Minibinder design against a bacterial N-methyltransferase

The target is a bacterial S-adenosylmethionine-diacylglycerolhomoserine N-methyltransferase, or possibly one domain of it.

Target sequence: MTPDAQAAHRAFLDRYYRLTHHVYDATRKYFLFGRDGVLDRLLASDWTTLVEIGPGTGRNLARIHRRRPTATLGGLEASDVMRAHARRRCPWARIDAGFAEDGDIGAVLGAPPQRILMSYCLSMFTDKGRAIDNARRHLAPGGELWVVDFADLNGLRAMRRFLSAFHVEAVPDDLLHRHGASHVSHGPLRYFVVARFTA

The site combines a helical stretch bearing target F12, Y16 and Y17, a hydrophobic surface around Y30, F31, F33, M159 and F162, and a loop carrying P188, L189 and Y191. Target K29, R35, D36, R59 and R63 add charge.

The starting design, an 86-residue helical minibinder, is: LGGFDTKGFTPEQVDFIFLISYIELAKVLSEELDDDEDIDDDTVQEMWFEVPRQLLEATRENPGMTPEDIVAEAERIAYRTLREYQ

All structures and binding effects here come from computation, not measurement. Each variant is built on and compared with the reference, meaning the best design so far.

Consider F16→E/S30→A/P67→D/T81→V, which is predicted to improve binding. In binder helix 1, F16 lies against target H9, F12 and L13, whereas E16 keeps L13 and hydrogen bonds to H9. Binder D67 in helix 3 also bonds to that histidine, while A30 only grazes the target and V81 makes no lasting contact. Polar partners may suit target H9, though no edit is tested alone. This variant becomes the reference.

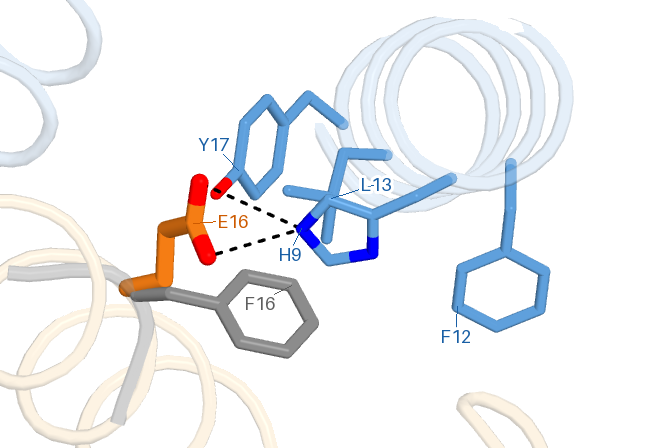
Binder F16→E beside target H9, F12 and L13, with the old side chain gray, the new one orange and target residues blue. Here and below, any dashes link polar atoms that lie close in one sampled model; the text counts only contacts that most of the models share.

Engineered into the reference, L33→I/D41→G loosens predicted binding. Binder loop residue 33 touches target Y30 either way. In helix 2, however, binder D41 forms salt bridges with target R35 and R59 and hydrogen bonds to the backbone of R35 and D36. Glycine gives up these bonds, which probably explains the decline.

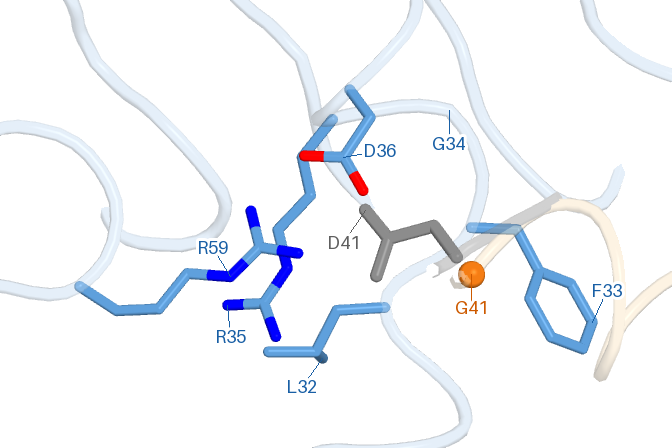
Binder D41→G beside target R35, D36 and R59.

With L19→F/Y22→L, the modelled binder appears to hold the target more tightly. In helix 1, binder F19 keeps the leucine's contacts with target Y17, A158, M159 and F162 and also reaches Y16. Binder L22 gives up the tyrosine's hydrogen bond to target Y191 but settles among F31, F33, M159 and Y191. Moving the ring along the helix may fit this aromatic surface better. Both edits pass into the reference.

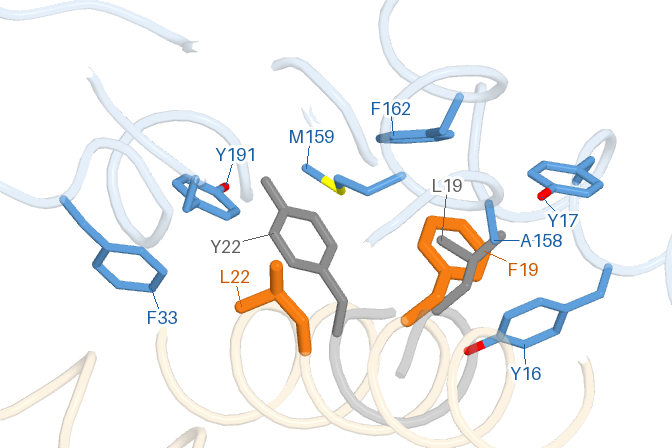
Binder L19→F/Y22→L among target Y16, F33, M159, F162 and Y191.

Once D35→Q/V71→W is introduced, the design becomes a far weaker binder in the prediction. Binder loop residue 35 trades its salt bridge with target K29 for a backbone hydrogen bond. In helix 3, binder W71 meets the same target F12 and Y16 as valine, while binder D15 and F18 lose contacts elsewhere. The bulky indole may be pushing the binder out of position.

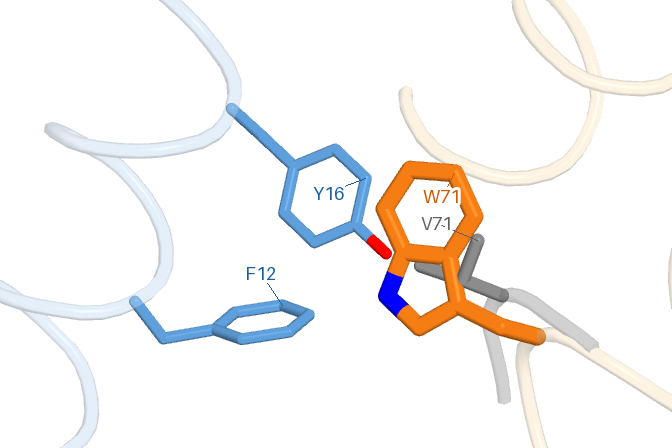
Binder V71→W beside target F12 and Y16.

If the binder takes on D35→P/E75→R, its engagement is expected to be preserved. Binder P35 also swaps the salt bridge to target K29 for a backbone bond, and position 75 in helix 3 has no stable target contact. The bridge therefore looks dispensable, which casts suspicion on the tryptophan in the previous variant. The reference stays unchanged.

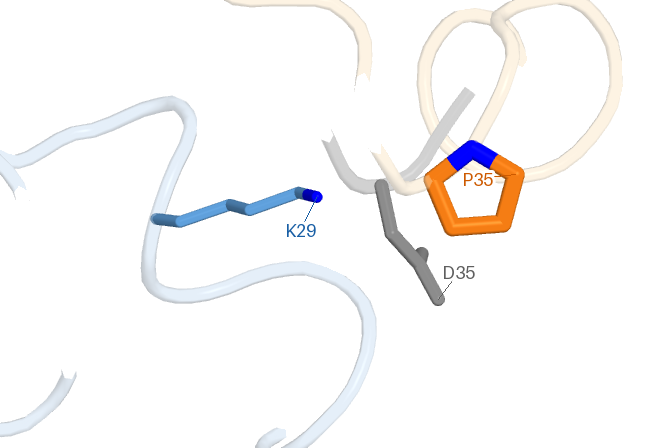
Binder D35→P beside target K29.

Consider V44→L/Q45→I, which worsens computed binding. In helix 2, binder L44 adds target Y30 to its contact with F33, while binder I45 keeps target F33 but loses P188. That loss, or a branched side chain fitting poorly, may matter, but the contacts give no clear explanation.

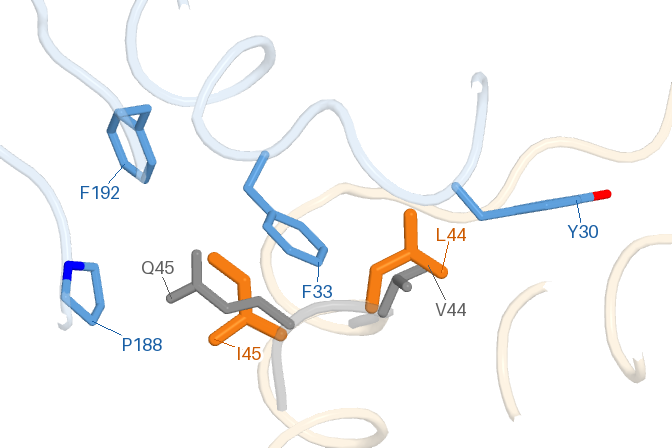
Binder V44→L/Q45→I near target Y30, F33 and P188.

Built into the reference, F19→T/I23→F/I39→N/W48→V greatly loosens predicted binding. Binder T19 hydrogen bonds to target R161 but retains only Y17 of the ring's partners. Binder V48 in helix 2 no longer reaches target L189, and binder N39 in the loop nearly lets go of target Y30. Lost hydrophobic packing is the likely cause, despite new aromatic neighbours for binder F23.

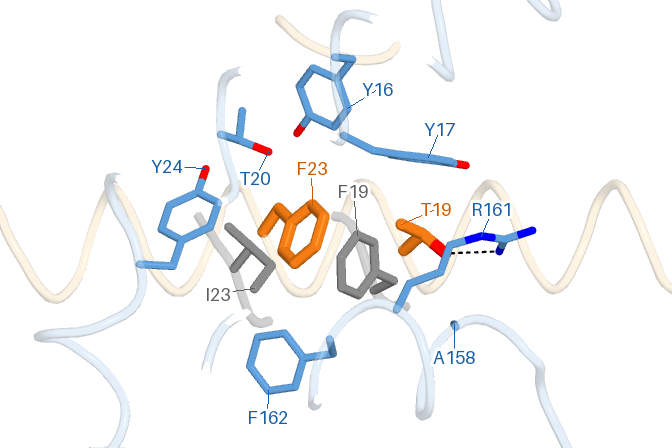
Binder F19→T/I23→F among target Y16, Y17, R161 and F162.

With F19→E/K27→R/A30→E/L33→E, the binder appears to bind less tightly in the model. Binder E19 pairs with target R161 but loses Y16 and M159. Binder R27 and E30 move to target H22, with the glutamate close to the like charge of target D25. The whole binder shifts, and its D15 loses its bonds to the target backbone. Charge seems a poor substitute for nonpolar packing here, though the edits cannot be separated.

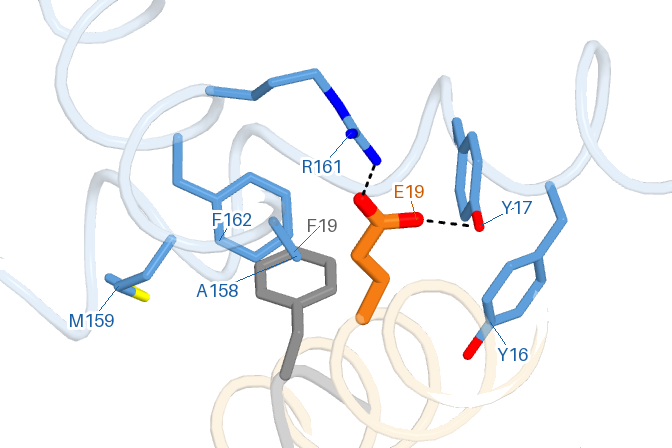
Binder F19→E among target Y16, Y17, M159 and R161.

Once L33→E/D36→L is introduced, predicted binding is neither tighter nor weaker. Binder E33 leaves target Y30 and takes over the salt bridge to target K29 from binder D35, perhaps an even trade. Binder loop position 36 has no lasting contact in either form. Neither edit is kept.

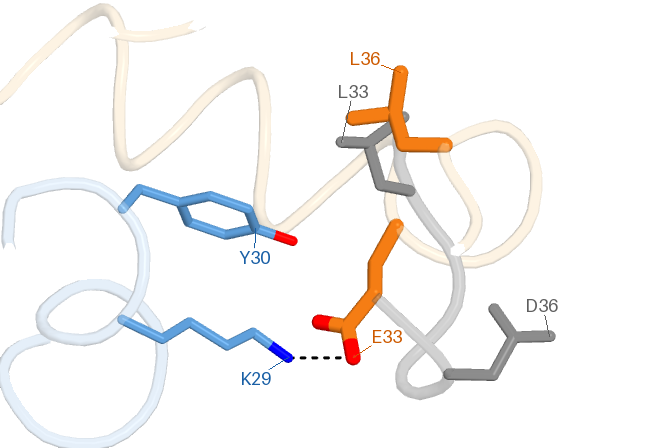
Binder L33→E/D36→L with target K29 and Y30.

If the binder takes on D40→N/Q45→F, its engagement is expected to suffer. Binder N40 removes a like-charge pairing with target D36, but also the salt bridge to R63. Binder F45 adds target F192, while binder D41 loses a hydrogen bond to the target backbone. The polar losses may outweigh the extra packing.

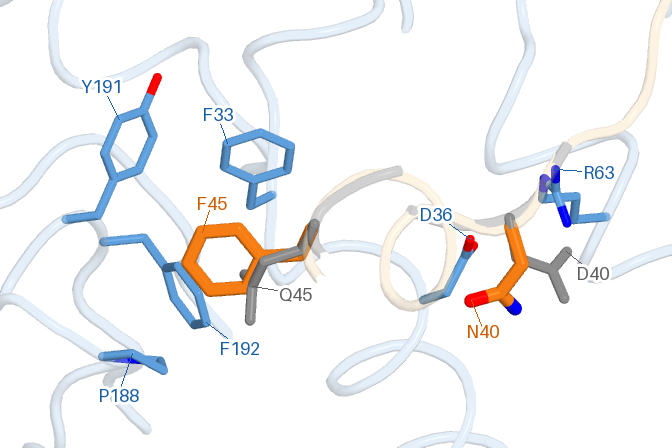
Binder D40→N/Q45→F near target D36, R63, P188 and F192.

Consider L1→M/E24→K, which leaves predicted binding about the same. At the binder's N-terminus, methionine rests on target L189 as leucine does. In helix 1, binder K24 drops the glutamate's hydrogen bond to target Y16, suggesting that this bond contributes little. The reference stands.

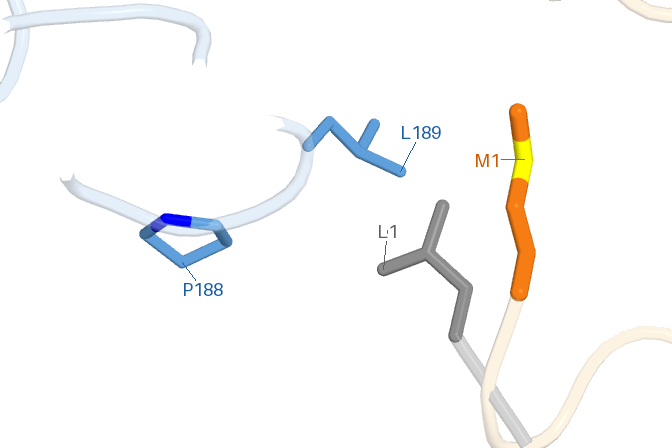
Binder L1→M beside target P188 and L189.

Engineered into the reference, E16→F/L22→I/D35→P/Q45→E roughly preserves computed binding. Binder F16 regains its original packing, so glutamate there seems inessential. Binder I22 loses target F33 but holds F31, M159 and Y191, as might be expected of a similar aliphatic side chain. Binder E45 loses target P188, so that loss alone is unlikely to explain the earlier I45 variant. These edits are not carried forward.

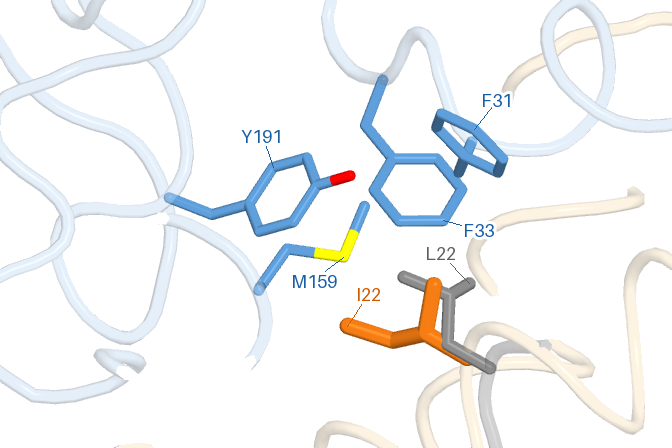
Binder L22→I among target F31, F33, M159 and Y191.

With Q13→L/L22→H, the modelled binder appears to grip less tightly. Binder position 13 in helix 1 makes no regular contact, whereas binder H22 keeps only target M159 and loses F31, F33 and Y191. The polar imidazole probably suits this hydrophobic patch poorly.

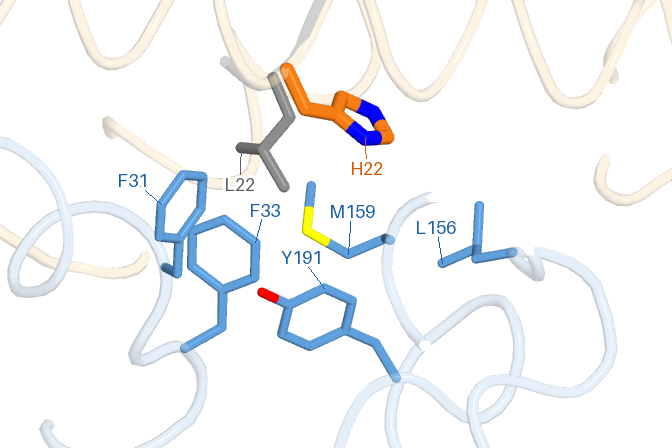
Binder L22→H with target F31, F33, M159 and Y191.

Once I23→Y/L33→Y/D41→N/Q45→E is introduced, the binder is predicted to be much weaker. Binder N41 still hydrogen bonds to target R35 and R59, but lacks the salt bridges and moves its backbone bonding to target K29 and Y30. Binder Y23 loses target F162, while binder Y33 stays on target Y30. As with glycine at binder position 41, the missing charge is a plausible contributor.

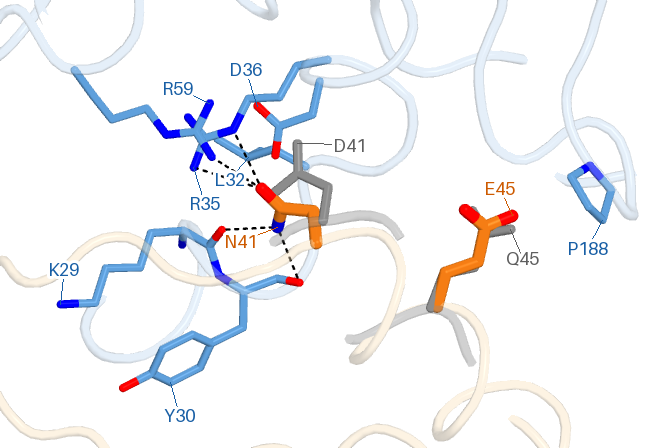
Binder D41→N/Q45→E with target R35, D36, R59 and P188.

If the binder takes on I20→G/L29→W, its engagement is expected to be severely impaired. Binder G20 all but loses the isoleucine's contact with target Y16, and glycine may also destabilize helix 1. Binder W29 remains on target Y30, but binder L22 slips off target F33 and Y191. Either the gap or the added bulk could be responsible.

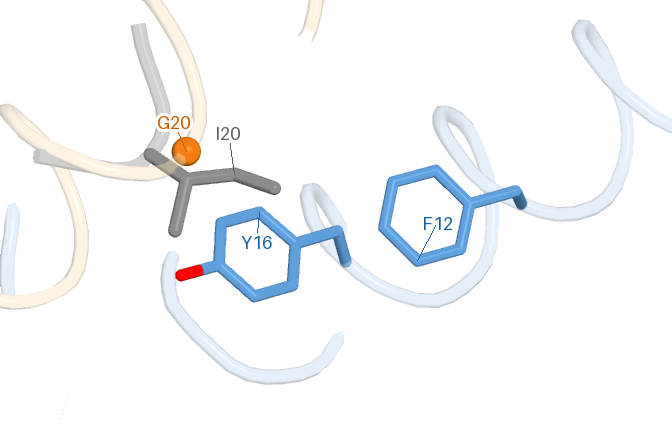
Binder I20→G beside target F12 and Y16.

The best design overall carries F16→E/L19→F/Y22→L/S30→A/P67→D/T81→V. It is predicted to bind better than the start, and its interface is modelled with confidence.

Final sequence: LGGFDTKGFTPEQVDEIFFISLIELAKVLAEELDDDEDIDDDTVQEMWFEVPRQLLEATRENPGMTDEDIVAEAERIAYRVLREYQ

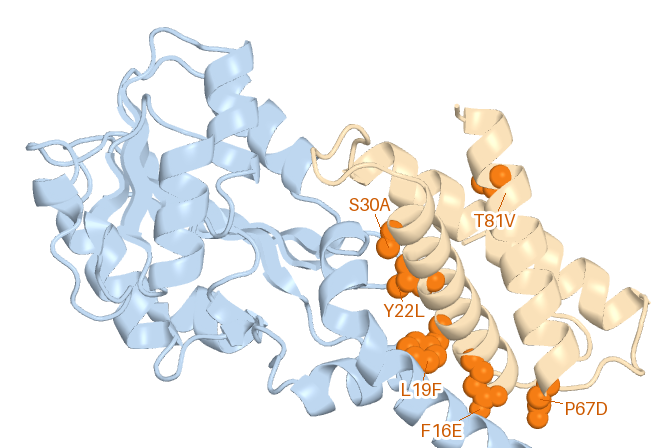
The final complex, with the target pale blue, the binder pale orange and side chains that differ from the start as orange spheres.

The predictions favor a hydrophobic face on binder helix 1, with phenylalanine at 19 against target Y16, Y17 and F162, leucine or perhaps isoleucine at 22 against target F31, M159 and Y191, and isoleucines at 20 and 23. They also favor keeping binder D41 by target R35 and R59, binder D40 by target R63, and binder W48 by target L189. Because edits come in groups, each assignment is an inference. Binder positions 1, 16, 24, 33 and 35 look more tolerant. The predictions argue against small or polar replacements on the hydrophobic face, neutralizing binder D40 or D41, and tryptophan in place of binder V71.